# Changing a nanobody against an ankyrin repeat domain-containing protein

The target, an ankyrin repeat domain-containing protein: MQPADSERYEMSPVHVAVETDDLAELTRLLDAGADPDEFDGYSGWTPLLHAIDREADGAVQTGKPLQAACTAVLLAYGADPERPSRDGLTPLHLAFQSRHDMAVRLIEAHTARRHAGE

The starting nanobody, numbered sequentially along its chain: QVQLVESGGGLVQAGGSLRLSCAASGSISSFYSMGWYRQAPGKQREVVATSFEDGRTLYADSVKGRFTISRDNDKNTVDLQMNNLKPEDTADYYCRAARSRRGSGDDGYWGQGTQVTVSS

All structures and shifts in binding described here are computed predictions, not measurements.

## Round 1: p.Gly103Pro

What happens when proline replaces Gly103 in the binder's CDR3?

Predicted affinity is far lower. Gly103 makes a backbone hydrogen bond to target Asp53, and proline, which is rigid and has no amide hydrogen, may disrupt it. The variant cannot be placed reliably, so its contacts are unknown.

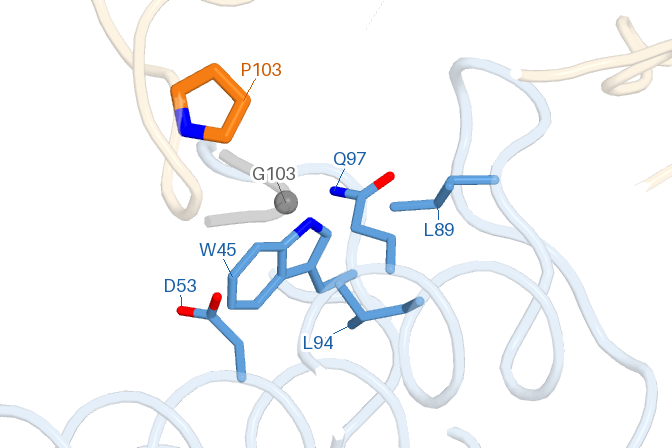
The p.Gly103Pro change on the parent's pose, old residue gray and new orange, with target Trp45, Asp53, Leu89, Leu94 and Gln97 in blue. These views use one predicted model apiece and draw its polar contacts as dashes; the text goes by what most predictions agree on, which may be fewer bonds.

## Round 2: p.Asp54Glu + p.Arg56Met + p.Arg102Tyr + p.Ser104Met

How does the binder fare with a longer acid, two methionines and a tyrosine?

It is predicted to bind much more weakly. In the parent, Asp54 forms a salt bridge with target Arg99, Arg56 hydrogen-bonds to the backbone of target Phe96, and Arg102 pairs with target Asp53 and Asp57. Disturbing these polar links may be responsible, though no dependable pose emerges.

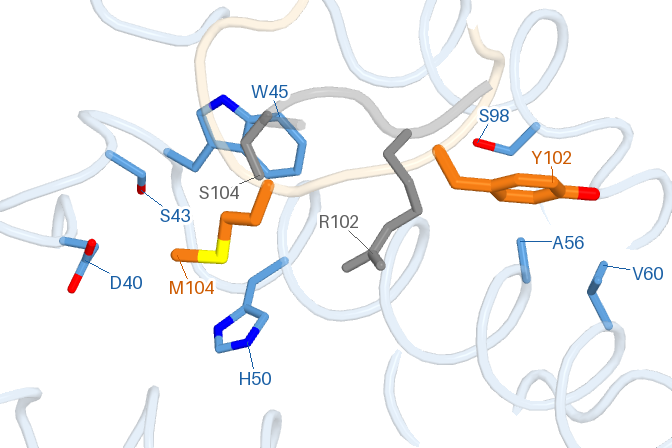
The p.Arg102Tyr and p.Ser104Met changes, with target residues including Trp45, His50, Ala56 and Val60.

## Round 3: p.Arg101Ile

What does isoleucine do in place of CDR3's Arg101?

The modelled interface deteriorates sharply, leaving the binder's position uncertain. Arg101 lies against target Ser98 and hydrogen-bonds through its backbone to target Gln97. A branched hydrophobic residue may suit this polar spot poorly.

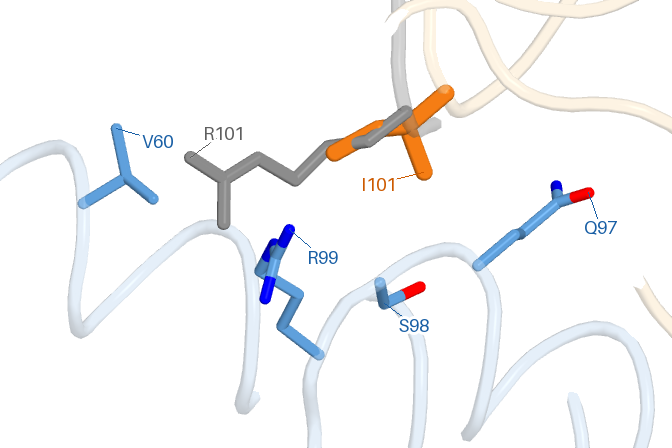
The p.Arg101Ile change, with target Val60, Gln97, Ser98 and Arg99.

## Round 4: p.Leu58Phe + p.Arg99Leu + p.Arg101Glu + p.Gly103Pro

What if CDR2 gains a ring while CDR3 gives up two arginines and takes a proline?

Predicted affinity is higher, and this variant becomes the parent. Phe58 keeps leucine's contacts with target His93 and Phe96 and also reaches Leu92, plausibly covering this largely hydrophobic patch more fully.

Binder position 99 has no consistent contact before or after, and Glu101 keeps the backbone bond to target Gln97 but leaves Ser98. Pro103 gives up the bond to target Asp53 and only grazes Trp45, Leu89 and Gln97. Proline alone is very costly in round 1, so its effect appears to depend on the accompanying changes.

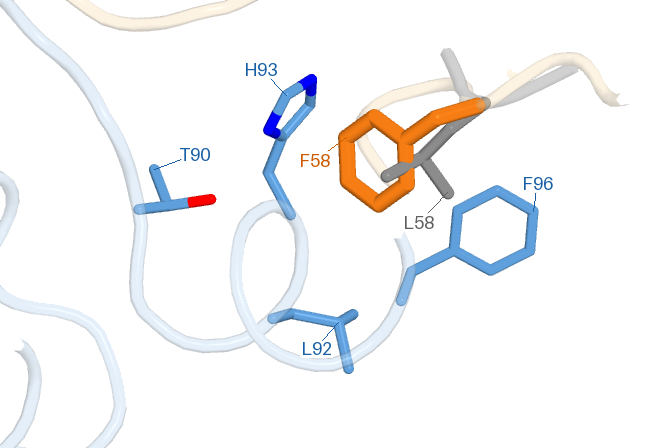
The p.Leu58Phe change, with target Thr90, Leu92, His93 and Phe96.

## Round 5: p.Ser33Val + p.Phe58Tyr + p.Leu99Pro + p.Pro103Gly

What follows from moving the binder's proline to position 99 and adding valine and tyrosine?

Binding is predicted to be much weaker, with no trustworthy pose. The parent's Ser33 and Leu99 make no lasting target contact and Pro103 very little, so the cause may be altered loop shape, or the hydroxyl added near target Leu92.

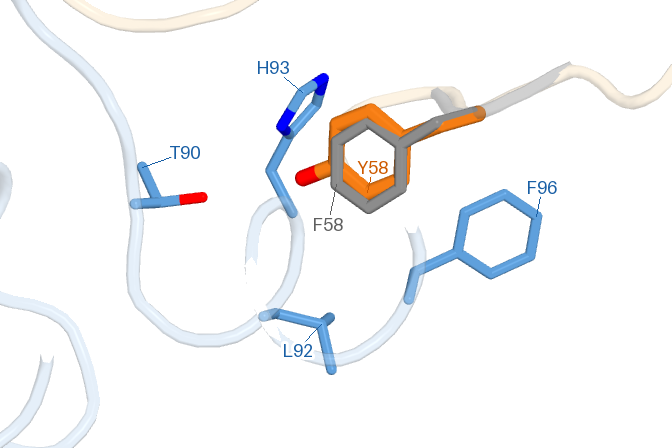
The p.Phe58Tyr change on the parent's pose, with target Thr90, Leu92, His93 and Phe96.

## Round 6: p.Thr50Phe + p.Phe52Val + p.Asp54Tyr + p.Arg56Met

How does a more hydrophobic CDR2 compare?

The modelled interface deteriorates greatly. The parent's Thr50 hydrogen-bonds to target His93, while its Phe52 rests on target His93, Phe96 and Gln97. The new contacts are uncertain, but removing that hydroxyl and ring along with two charges probably spoils the fit to this helix.

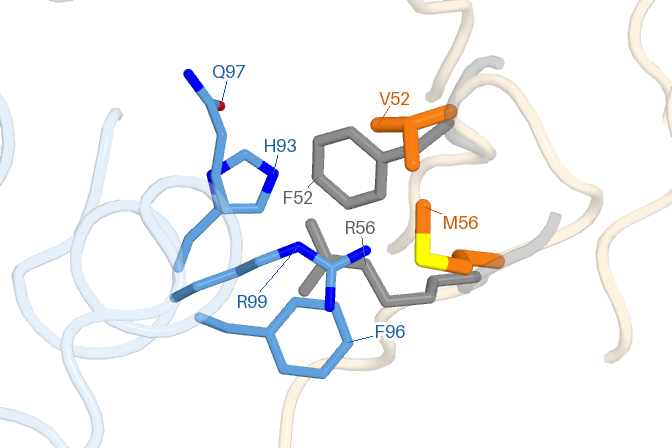
The p.Arg56Met and p.Phe52Val changes on the parent's pose, with target His93, Phe96, Gln97 and Arg99.

## Round 7: p.Ser30Asp + p.Asp54Glu + p.Arg56Ile + p.Asp106Ser

What comes of rearranging the binder's acids and putting isoleucine at 56?

Predicted affinity falls steeply, and the binder finds no clear placement. Its Ser30 and Asp106 have no regular target partner, so suspicion falls on CDR2. Isoleucine cannot reproduce arginine's side-chain hydrogen bonds to the target backbone at Phe96 and Gln97, and glutamate may misalign the salt bridge to target Arg99.

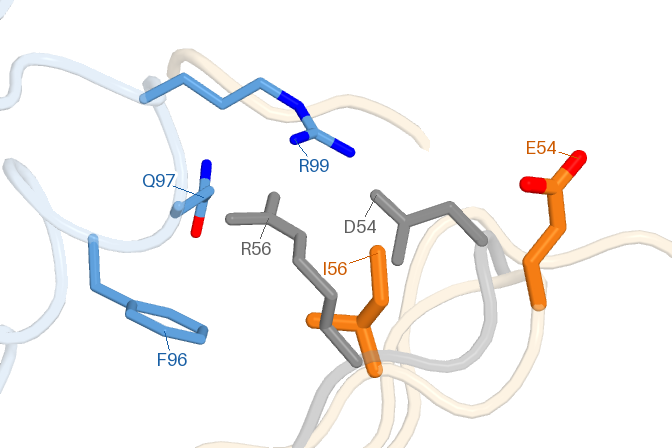
The p.Arg56Ile and p.Asp54Glu changes on the parent's pose, with target Phe96, Gln97 and Arg99.

## Round 8: p.Ser30Arg + p.Phe58Leu + p.Ser100Thr + p.Glu101Arg

What if the binder's Leu58 and Arg101 return while two serines change?

This variant is predicted to bind far more weakly, and its pose is unresolved. Neither serine contacts the target consistently. Leucine probably falls short of target Leu92, and the added positive charge may be unwelcome near target Arg99.

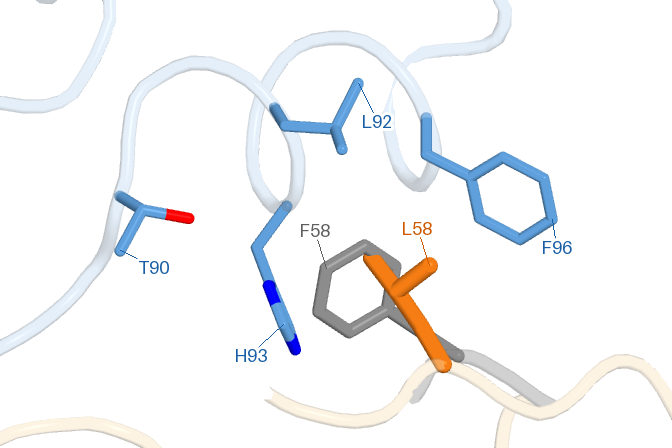
The p.Phe58Leu change, with target Thr90, Leu92, His93 and Phe96.

## Round 9: p.Thr50Gln + p.Arg56Asp + p.Phe58Tyr + p.Arg102Lys

How do polar replacements at these contact positions fare?

Predicted affinity is much lower, with no reliable geometry to inspect. Aspartate cannot donate the hydrogen bonds that binder Arg56 gives the target backbone, and glutamine may be too long beside target His93. Lysine stays positive but may span target Asp53 and Asp57 less well than arginine.

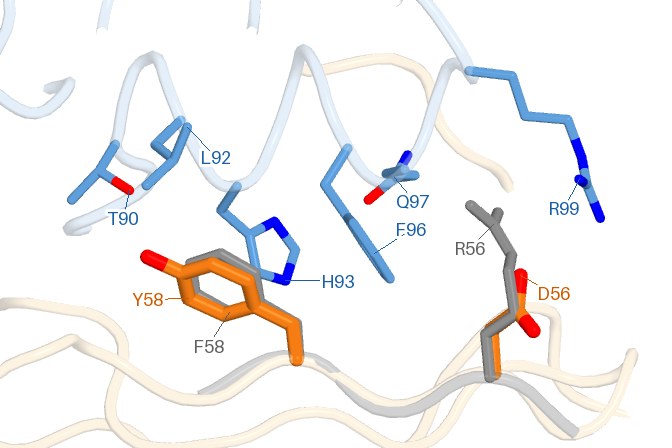
The p.Phe58Tyr and p.Arg56Asp changes on the parent's pose, with target residues including Leu92, His93, Phe96 and Arg99.

## Round 10: p.Phe58Leu

What does restoring the binder's Leu58 do by itself?

The modelled interface deteriorates markedly. Leucine still meets target His93 and Phe96 but misses Leu92. Nearby, binder Phe52 loses target His93, and binder Arg56 loses its bond to target Gln97. This isolates the value of Phe58, whose ring seems also to support its neighbours.

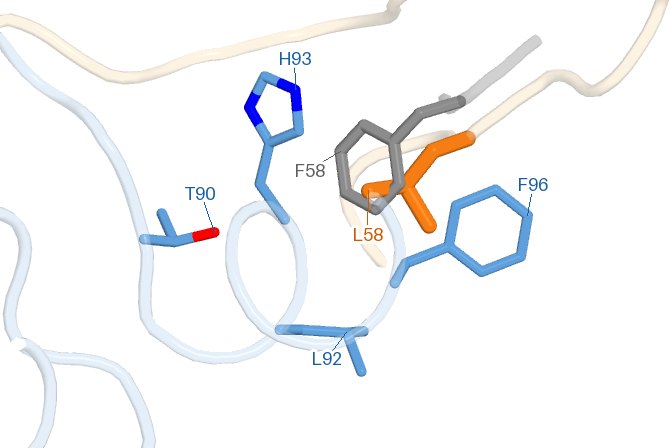
The p.Phe58Leu change beside target Thr90, Leu92, His93 and Phe96.

## Round 11: p.Phe52Pro + p.Asp54Ala + p.Phe58Tyr + p.Asp106Arg

What results when CDR2 takes proline, alanine and tyrosine, and a CDR3 charge reverses?

Much weaker binding is predicted, without a settled pose. Proline removes a ring from target His93, Phe96 and Gln97, and alanine cannot pair with target Arg99. Either could matter, but the four changes cannot be separated.

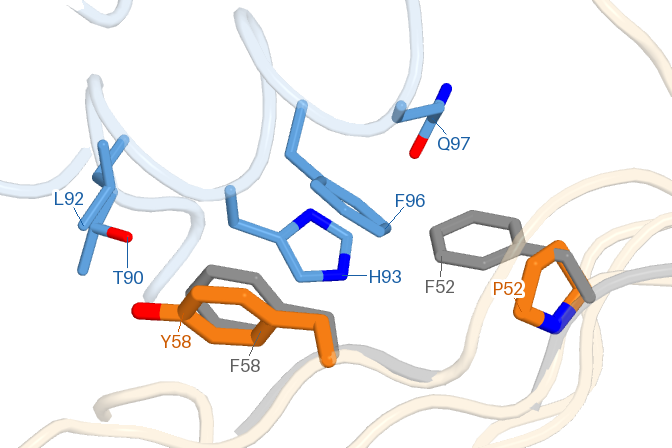
The p.Phe58Tyr and p.Phe52Pro changes on the parent's pose, with target Thr90, Leu92, His93, Phe96 and Gln97.

## Round 12: p.Ser33Val + p.Glu53Asp + p.Glu101Arg + p.Pro103Gly

How do two CDR3 reversions combine with a valine and a shorter acid?

Predicted affinity drops far below the parent's, and the new arrangement is unclear. Binder Ser33 and Glu53 lack stable contacts, Glu101 bonds to target Gln97 through its backbone, and Pro103 merely brushes the surface. These contacts do not explain so large a loss.

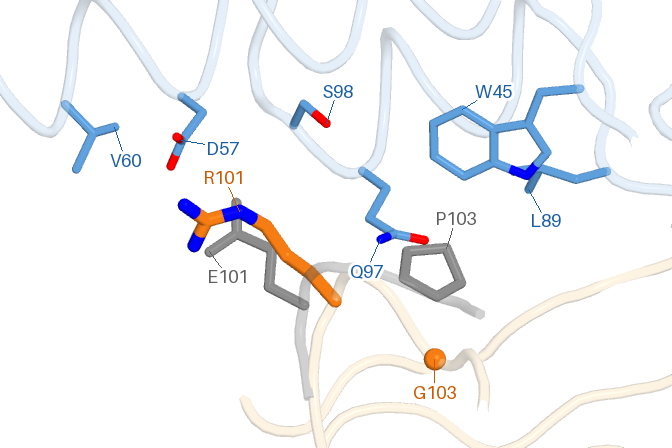
The p.Glu101Arg and p.Pro103Gly changes on the parent's pose, with target residues including Trp45, Leu89, Gln97 and Ser98.

## Round 13: p.Phe52Ala + p.Arg56Phe + p.Thr57Phe + p.Arg102His

What if aromatic bulk shifts along CDR2 and histidine enters CDR3?

The modelled interface deteriorates severely, and no convincing pose remains. Alanine probably uncovers target Phe96, which binder Thr57 only skims. Phenylalanine cannot supply the hydrogen bonds of binder Arg56, and mostly neutral histidine is an unlikely partner for target Asp53 and Asp57.

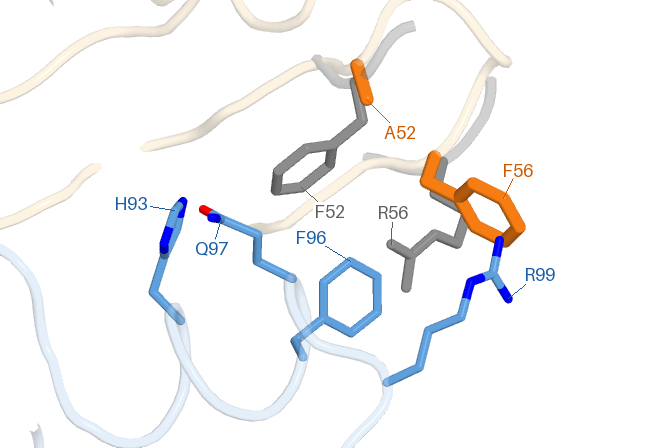
The p.Arg56Phe and p.Phe52Ala changes on the parent's pose, with target His93, Phe96, Gln97 and Arg99.

## Round 14: p.Phe58Tyr

What difference does a hydroxyl on the binder's Phe58 make?

The variant is predicted to bind more weakly. Tyrosine still contacts target Leu92, His93 and Phe96, but binder Phe52 slips from target His93 and binder Gln44 from target Pro84. The polar group may shift the fit, though it costs less than losing the ring.

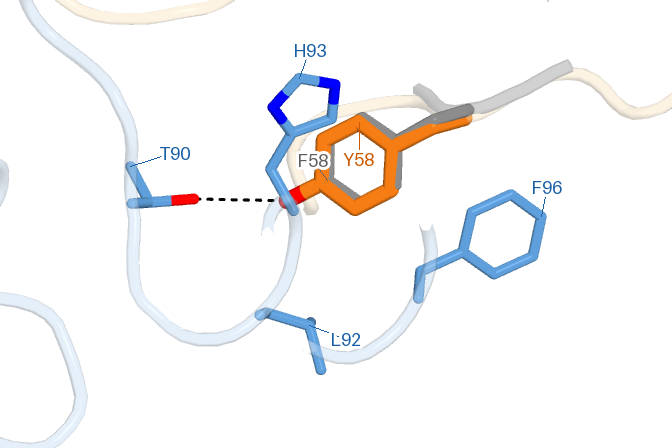
The p.Phe58Tyr change, with target Thr90, Leu92, His93 and Phe96.

## Round 15: p.Tyr32Trp + p.Thr50Ser + p.Glu101Gln + p.Arg102Leu

How does a larger CDR1 ring fare alongside serine at 50 and two neutralized CDR3 charges?

Predicted affinity is far lower. Binder Trp32 and Gln101 reach target Arg99, and binder Leu102 lies against target Ala56, Asp57 and Val60. However, the salt bridges to target Asp53 and Asp57 vanish, as does position 101's bond to target Gln97. Binder Ser50 keeps only the hydrogen bond to target His93. The added contacts apparently cannot repay these losses.

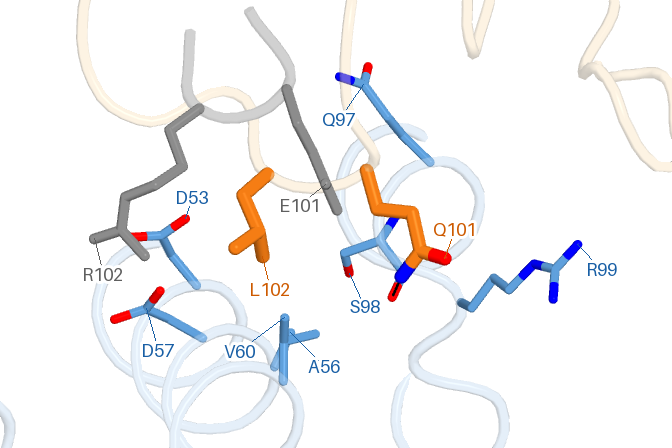
The p.Arg102Leu and p.Glu101Gln changes, with target residues including Asp53, Asp57, Val60, Gln97 and Arg99.

## Round 16: p.Ser33Thr

What does an extra methyl group on CDR1's Ser33 do?

The modelled interface improves, and the change is kept. Serine has no persistent contact, and threonine only just reaches target Gln97. The benefit may be indirect, through CDR3: binder Pro103 now rests on target Leu94, while binder Ser104 meets target Trp45 and hydrogen-bonds to target Asp53.

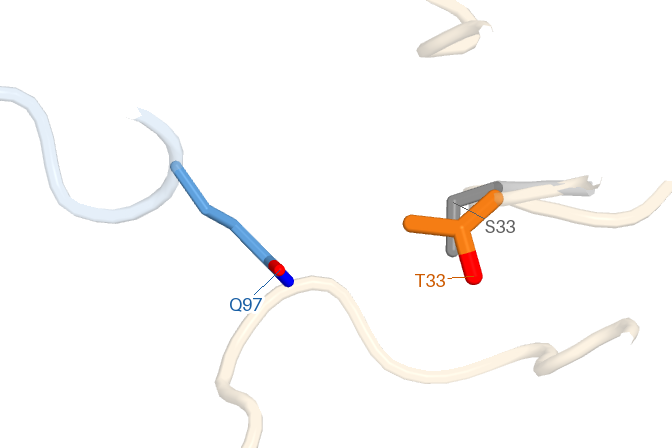
The p.Ser33Thr change, with target Gln97.

## The final design

The best design comes from round 16, carries p.Ser33Thr + p.Leu58Phe + p.Arg99Leu + p.Arg101Glu + p.Gly103Pro, and is predicted to bind far more tightly than the starting nanobody.

Its sequence: QVQLVESGGGLVQAGGSLRLSCAASGSISSFYTMGWYRQAPGKQREVVATSFEDGRTFYADSVKGRFTISRDNDKNTVDLQMNNLKPEDTADYYCRAALSERPSGDDGYWGQGTQVTVSS

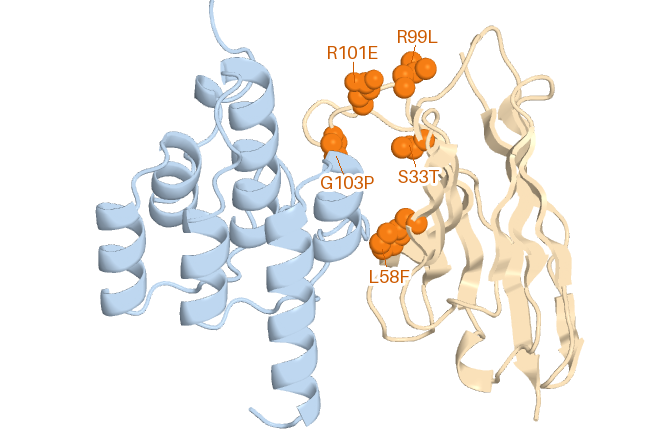
The final complex, target pale blue and binder pale orange, with side chains that differ from the start as orange spheres.

## What this target wants from a binder

The predictions favor aromatic cover for the target helix bearing Leu92, His93, Phe96 and Gln97. At binder position 58 they prefer phenylalanine to tyrosine, and strongly to leucine. They also appear to favor keeping the binder's Phe52 ring, the Thr50 hydroxyl for target His93, Asp54 for target Arg99, Arg56 for the target backbone, and Arg102 for target Asp53 and Asp57, although these five are changed only in groups. The binder's framework residues Tyr37, Gln44, Arg45, Val47 and Trp110, never varied, engage the target loop from Pro84 to Thr90.

Threonine is preferred to serine at binder position 33. Binder Leu99, Glu101 and Pro103 are best kept together with Phe58, since the proline alone fares poorly. The predictions discourage isoleucine at 101 and combinations that trade salt bridges and hydrogen bonds for hydrophobic bulk.